Mutational analysis of a minibinder against a spider heme-binding protein 2 like protein

The target was the heme-binding protein 2 like protein of Argiope bruennichi.

Target sequence: MWRVVSVILCAFTIESCVYKNFECAPFTVVEKRANYMILSFPALTWATTTGIDPLPLIAEYKAFQKLLRYVRGKNDRRQEINMTLPFRIKTTPGKGEVILEMSWMIPKTLADNPPIPRDKNITLHKEGPRMYAMKYIRRVRRRSALDEEAEVLRSSALDDDTIDKTEFYIASYDGPYALTDIEIWMKKTAA

Starting binder sequence: GLTAKEHLEILLVLVQPAVEAAKRLRKSGSKNDYLTVKFIMSFIEQGVDNVVDLDPVFESLREDYDDIDETEPGSPEHLEKLQKFAKKTRRLIQ

Predicted starting complex, target first:
């Protein structure tokens, strides 16, 4: 089941997204393809950190804890920040060592001037408008199956050379290490 | 690779923050605290799978996780089951 998203055309406003009662990254469906979609996202602000560990579970947990402390007030304003969805995890195939980049979207109301993290390992990044090839996954039996799902997307997109198949994001809507409600994203440039 | 016992130690490390997050949620009732508990539970699920996949003698941990996941975050029942799960994990390590 796809997440519920409100898409409203307004000439001068950026659309909002609410999913499971939390703010989410808004998007437009540019194209529906046989086994995946092309999505367009507006400019978004991300809080990003890395997790490094021989075990993927621990690498993600370490990154999550840093971001959690930031949203709970470990910032220059001592401000609790409303949590959003999804968590975005960057995976680079072929590495062997687990280096995970975890990003959490800054709420729209704070995006232009977000609280500055006190943890120097957290960066704020304004990401301009961007397109992705996206495959929705309702459920996997284990987290490692997401590599197989990324291969399915890569194979489905072989005829589109504007899709960067060298890396992918995992967008998790039920948590950073969830088994349900997941999207695989591969960056797309314009043709 | 790590042994099942080493994965049990990792599981305990994950469960202790879950107990604290659940206690915080019971006090605050906030959306952020609710989501925090849900997020930590996703790590625990994988921690359980890592143990059980290596040694099925620990399969009851998966049943215990499922019992916790069937309760509502923030309820006394959810916290009680999490605390029992933490105690069981500690005893299995010893």
């Amino acid at each position: 089941m796809w997440r519920v998203v409100s898409v409203i055309l307004c000439a001068f406003t950026i659309e909002s997204c609410v999913y499971k009662n939390f703010e989410c990254a808004p998007f437009t469906v540019v194209e529906k393809r046989a086994n995946y979609m092309i999505l367009s996202f507006p400019a978004l602000t991300w809080a990003t950190t890395t997790g490094i560990d021989p075990l993927p579970l621990i690498a993600e947990y370490k990154a999550f804890q840093k971001l959690l402390r930031y949203v709970r007030g470990k910032n220059d304003r001592r401000q609790e920040i409303n949590m959003t969805l999804p968590f975005r995890i960057k995976t680079t195939p072929g590495k062997g060592e687990v280096i995970l980049e975890m990003s959490w979207m800054i709420p729209k109301t704070l995006a232009d001037n977000p609280p500055i993290p006190r943890d120097k390992n957290i960066t704020l990044h304004k990401e301009g408008p961007r397109m992705y090839a996206m495959k929705y996954i309702r459920r996997v039996r284990r987290r490692s199956a997401l590599d197989e799902e990324a291969e399915v997307l890569r194979s489905s997109a072989l005829d589109d050379d504007t899709i960067d198949k060298t890396e992918f994001y995992i967008a998790s809507y039920d948590g950073p290490y969830a088994l349900t409600d997941i999207e695989i994203w591969m960056k797309k440039t314009a043709a | 690779g790590l042994t099942a016992k080493e994965h049990l130690e990792i599981l305990l490390v994950l469960v202790q923050p879950a107990v604290e997050a659940a206690k915080r949620l019971r006090k605050s009732g906030s959306k952020n605290d609710y989501l925090t508990v849900k997020f930590i539970m996703s790590f625990i699920e994988q921690g359980v799978d890592n143990v059980v996949d290596l040694d099925p003698v620990f399969e009851s941990l998966r049943e215990d996780y499922d019992d916790i996941d069937e309760t509502e975050p923030g309820s006394p029942e959810h916290l009680e089951k999490l605390q029992k799960f933490a105690k069981k994990t500690r005893r299995l390590i010893q």

Every structure and outcome described here was predicted by computation, and none was measured.

Trial 1 introduced R24->W + N32->Y + L35->Q into the binder. R24 had lain against the like-charged target R72, N32 had hydrogen-bonded to target E80 and the backbone of I81 and M83, and L35 had rested on target F22 and M83. The variant came out far behind in the prediction. W24 only grazed R72, Y32 bonded to the backbone of target V71 and R72 instead, and Q35 lost M83. A loosened hold around M83 was a plausible cause, although no mutation was isolated.

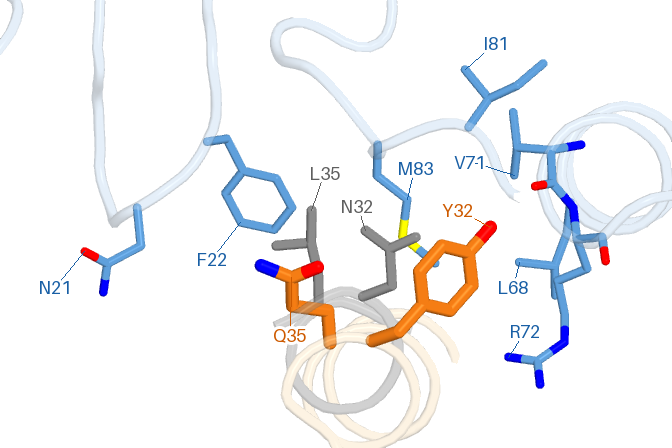
Binder N32->Y + L35->Q near target F22, V71, R72 and M83, with old side chains gray, new ones orange and target residues blue. In every panel, a dashed line is a polar contact in that particular model; the text counts only contacts that most of the models share.

Trial 2 tested F39->V, replacing a ring that touched target F64, L85, F87, W104 and D174 through P176. The mutation was predicted to stabilize the complex, and the variant became the parent sequence. V39 kept only F64, F87 and P176. The lost contacts did not explain the gain, but a smaller nonpolar group may have fitted this hydrophobic site with less crowding.

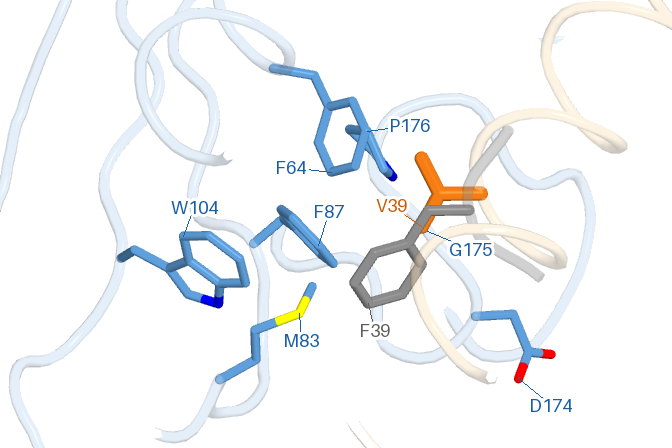
Binder F39->V among target F64, F87, W104 and P176.

Trial 3 combined I10->F + N32->V + T36->Q. On the target, I10 had touched I58, N32 had bonded to the I81 and M83 backbone, and T36 had met F64 and L68. This combination strongly underperformed in silico. F10 additionally reached target L57, while V32 and Q36 both contacted target R72. Valine's side chain cannot form hydrogen bonds, so losing the backbone bonds probably contributed.

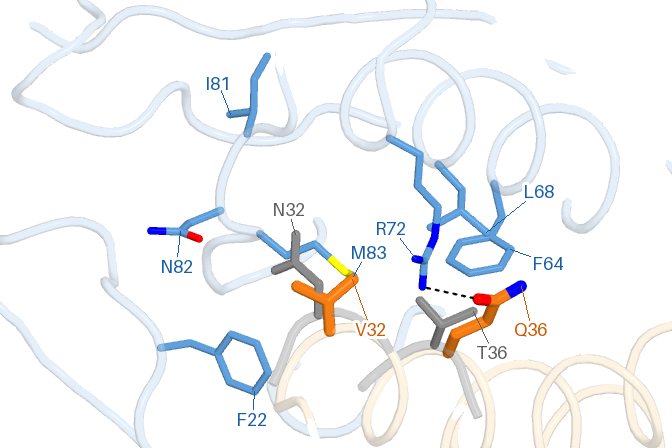
Binder N32->V + T36->Q beside target L68, R72, I81 and M83.

In trial 4, D33->G + L35->N + S42->D altered a salt-bridge partner of target R72, a leucine against target F22, M83 and F87, and a serine brushing target Y177 and A178. The set was predicted to be severely deleterious. No reliable binding arrangement emerged, so new contacts could not be assigned. Glycine may have weakened the second helix, and asparagine was probably too polar for the leucine's surroundings.

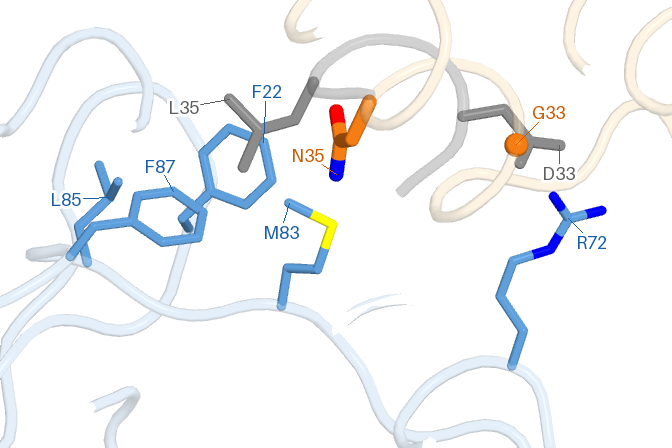
Binder D33->G + L35->N with target F22, R72, M83 and F87.

Trial 5 examined P17->D + S42->N + G74->S. P17 had only skimmed target Y61, S42 had lightly touched target Y177 and A178, and the loop residue G74 had no consistent partner. The variant outperformed the parent sequence in silico and replaced it. D17 hydrogen-bonded to Y61, while N42 bonded to the backbone of target D174 and P176 and settled against Y177 and A178. S74 still had no lasting contact. The longer reach of asparagine, the bond to Y61 or the removal of proline from the first helix could each have helped.

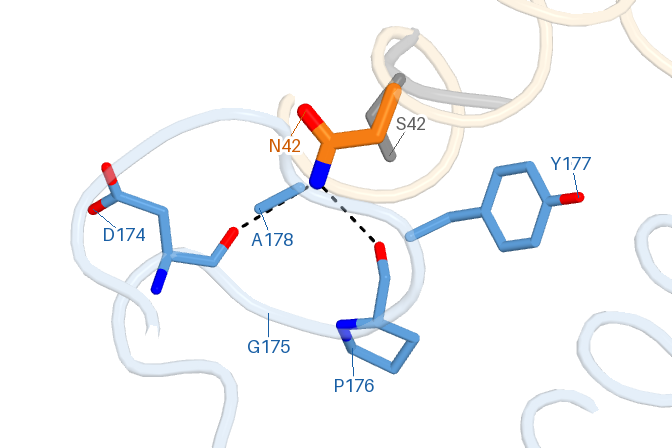
Binder S42->N alongside target D174 through A178.

Trial 6 applied I10->L + D33->N + L35->F to residues that had engaged, respectively, target I58, R72, and F22 with M83. The prediction was neutral, and the parent sequence was retained. L10 kept I58, N33 gave up the salt bridge, and F35 extended to target L85, F87, D174 and G175. Either the bridge mattered little, perhaps because D33 also lay near the acidic target E80, or the added packing offset its loss.

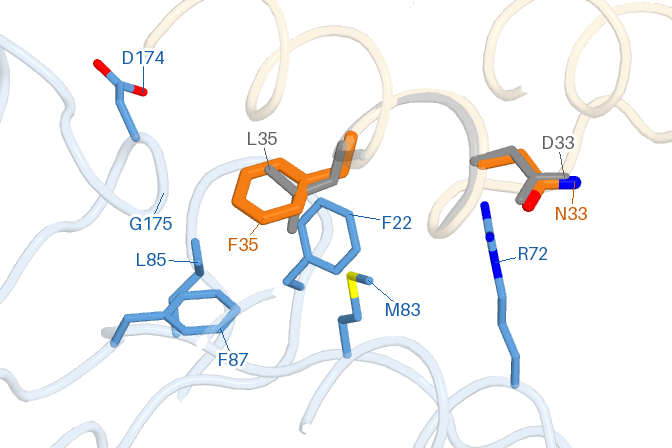
Binder D33->N + L35->F near target F22, R72, M83, L85 and F87.

Trial 7 comprised L14->V + N32->Y + T36->F. L14 had leaned on target Y61, N32 had bonded to target E80, I81 and M83, and T36 had touched target L68. Together the mutations were predicted to destabilize the complex greatly. V14 kept Y61, Y32 exchanged the original bonds for one to target N82, and F36 spread onto target R72 and M83. Two rings a helical turn apart may have crowded this region.

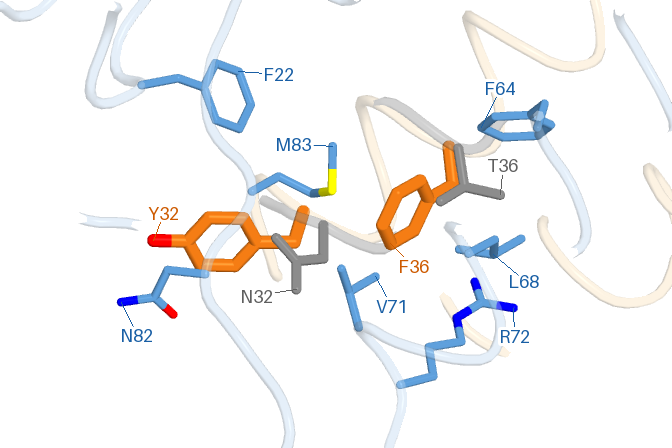
Binder N32->Y + T36->F facing target L68, R72, N82 and M83.

Trial 8 made I10->M + K31->P + D53->R. I10 had contacted target I58, K31 had touched target F22 and bonded to the N21 backbone, and D53 had formed a salt bridge with target R142. The variant came out about level in the prediction and was not kept. M10 added target L55, P31 retained only F22, and R53 lay against R142 despite their like charges. The lost polar contacts thus appeared dispensable, unless methionine compensated.

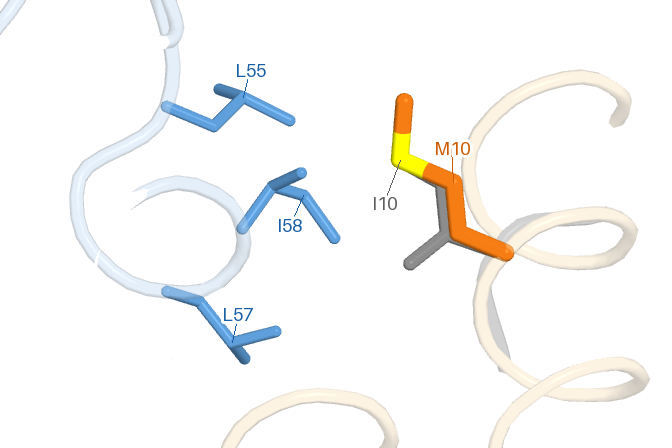
Binder I10->M next to target L55, L57 and I58.

Trial 9 tested I40->V at a position in marginal contact with target Y61 and F64. It was predicted to be neutral, leaving the parent sequence unchanged. V40 brushed only Y61, suggesting that the deleted methyl group had contributed little.

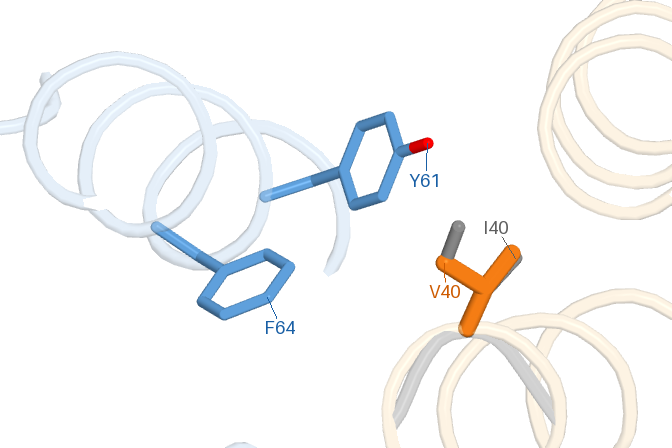
Binder I40->V near target Y61 and F64.

Trial 10 brought together N32->H + I40->V + D49->P. N32 had held target E80, I81 and M83, I40 had grazed target Y61 and F64, and D49 had rested on target R142. In silico, the variant roughly matched the parent sequence, which stayed in place. V40 remained marginal and P49 lost R142, while H32 bonded to target N82 and the M83 backbone. Unlike tyrosine or valine, histidine preserved that backbone bond, which may explain its tolerance.

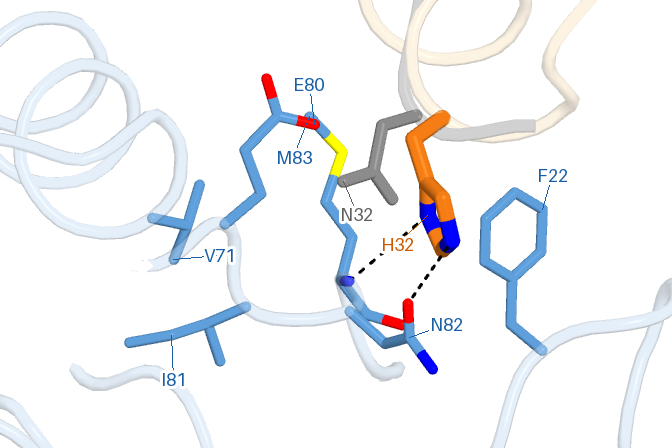
Binder N32->H beside target F22 and E80 through M83.

In trial 11, I10->L + D17->W + N42->F replaced a neighbor of target I58 and the residues hydrogen-bonded to target Y61 and to the D174 and P176 backbone. The combination was predicted to be deleterious. On the target, L10 added L57, W17 covered Y61, F64 and Q65, and F42 lay on Y177 and A178. The extra nonpolar contact apparently failed to repay the hydrogen bonds lost at binder positions 17 and 42.

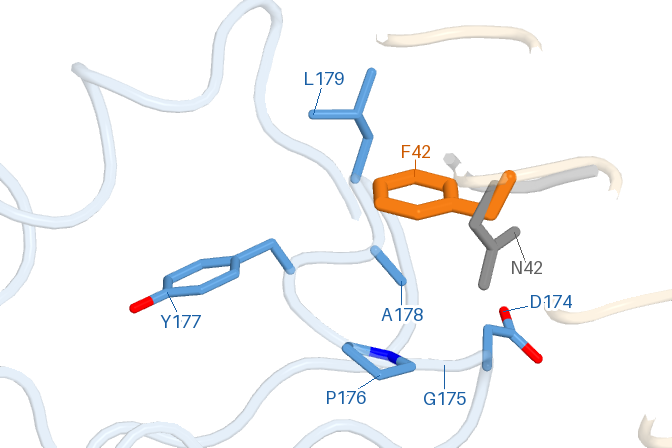
Binder N42->F alongside target D174 through L179.

Trial 12 introduced L14->V + R24->Q + F43->W. L14 had touched target Y61, R24 had met target R72, and F43 had nestled among target L57, E60, Y61, P176 and Y177. The variant came out behind in the prediction. V14 kept Y61, Q24 scarcely reached R72, and W43 bonded to the L57 backbone but lost E60 and P176. The larger ring may have fitted poorly, though the accompanying mutations could share responsibility.

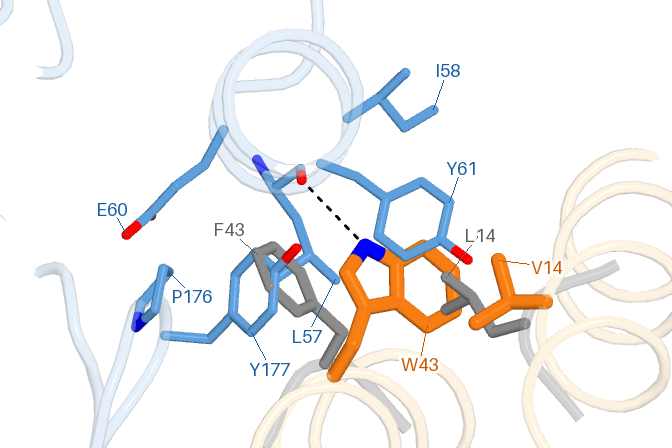
Binder L14->V + F43->W with target L57, E60, Y61, P176 and Y177.

Trial 13 changed only the phenylalanine in that same pocket, through F43->L. This mutation was predicted to destabilize the complex. L43 retained target L57, E60, Y61 and Y177 but not P176, and a salt bridge appeared between binder K38 and target D174. Leucine probably could not span the pocket as the flat ring had.

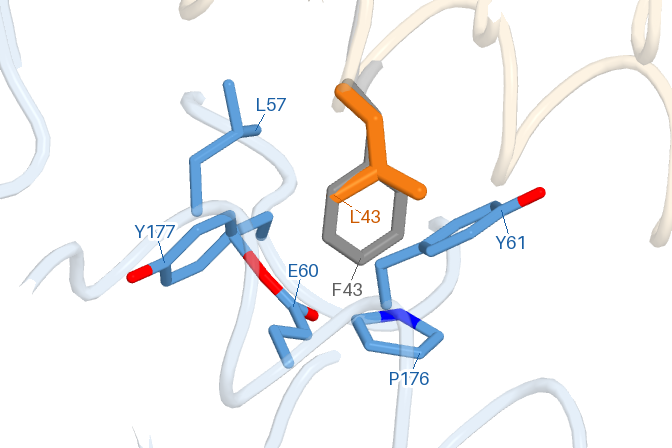
Binder F43->L among target L57, E60, Y61, P176 and Y177.

Trial 14 examined D17->N + D33->G + T36->F, at positions that had engaged target Y61, R72 and L68, respectively. The variant underperformed in silico. N17 preserved the hydrogen bond, G33 lost its target contacts, and F36 again extended to target R72 and M83. Glycine within the helix and bulk at position 36 were the likelier liabilities, but they could not be separated.

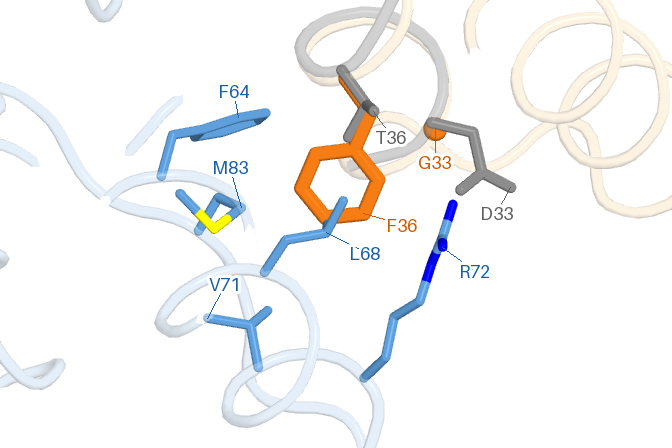
Binder D33->G + T36->F facing target L68, R72 and M83.

Trial 15 combined I10->M + F43->M + E45->D. I10 had touched target I58, F43 had spanned the pocket from target L57 to Y177, and E45 had skimmed target L179. The prediction placed the variant behind the parent sequence. M10 added target L55, D45 stayed peripheral, and M43 gained target F64 while losing P176 and Y177. Every replacement of F43 had thus forfeited P176, suggesting a shared cause.

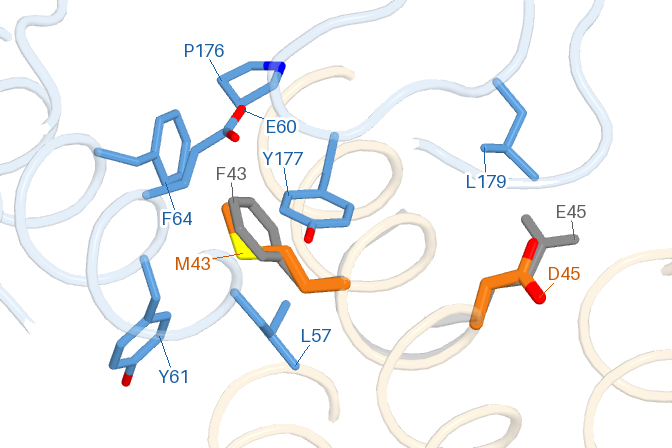
Binder F43->M + E45->D near target Y61, F64, P176, Y177 and L179.

Trial 16 tested D49->S, where the aspartate had lain against target R142. The effect was predicted to be neutral, and the mutation was not adopted. S49 made no persistent contact, and the salt bridge from binder D53 to R142 also disappeared, as did the nearness of binder R62 to that like charge. This edge of the interface again seemed to matter little.

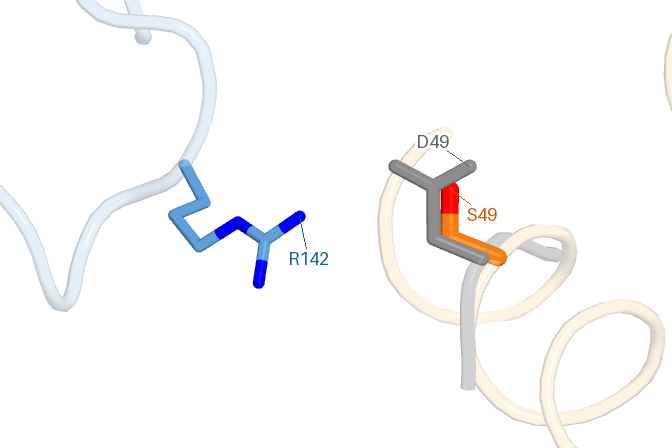
Binder D49->S beside target R142.

The best design overall was the variant from trial 5, which carried P17->D + F39->V + S42->N + G74->S. It came out far ahead of the starting binder in the prediction, with a confidently modelled interface.

Final binder sequence: GLTAKEHLEILLVLVQDAVEAAKRLRKSGSKNDYLTVKVIMNFIEQGVDNVVDLDPVFESLREDYDDIDETEPSSPEHLEKLQKFAKKTRRLIQ

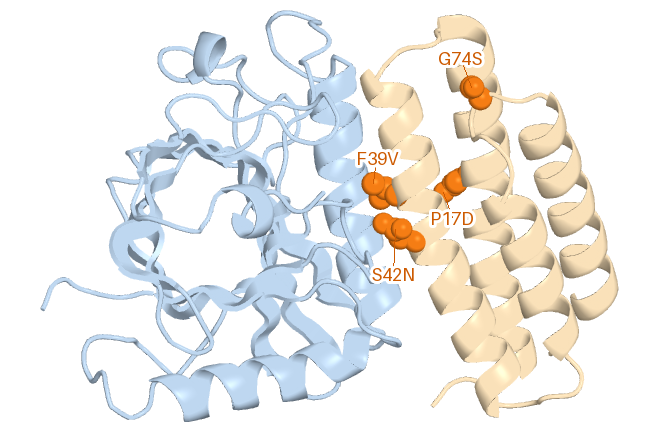
The final complex, with the target pale blue, the binder pale orange and side chains differing from the start as orange spheres.

The predictions favored a binder whose second helix combined closely fitted nonpolar side chains with hydrogen bonds to the target backbone. Single mutations gave the firmest evidence, preferring valine over phenylalanine at binder position 39 and phenylalanine over leucine at 43. Combined mutations pointed less certainly to asparagine or histidine at 32 to reach the backbone of target M83, asparagine at 42 for that of target D174 and P176, leucine or phenylalanine at 35, and the compact threonine at 36. On the first helix, they supported a hydrogen-bond partner for target Y61 at 17 and tolerated isoleucine, leucine or methionine at 10. Disfavored variants carried tyrosine or valine at 32, glycine at 33, polar amides at 35, larger residues at 36, aspartate or phenylalanine at 42, or any tested substitute for F43. Charge pairing with target R142 appeared optional, and added aromatic bulk brought no predicted gain in any combination tried.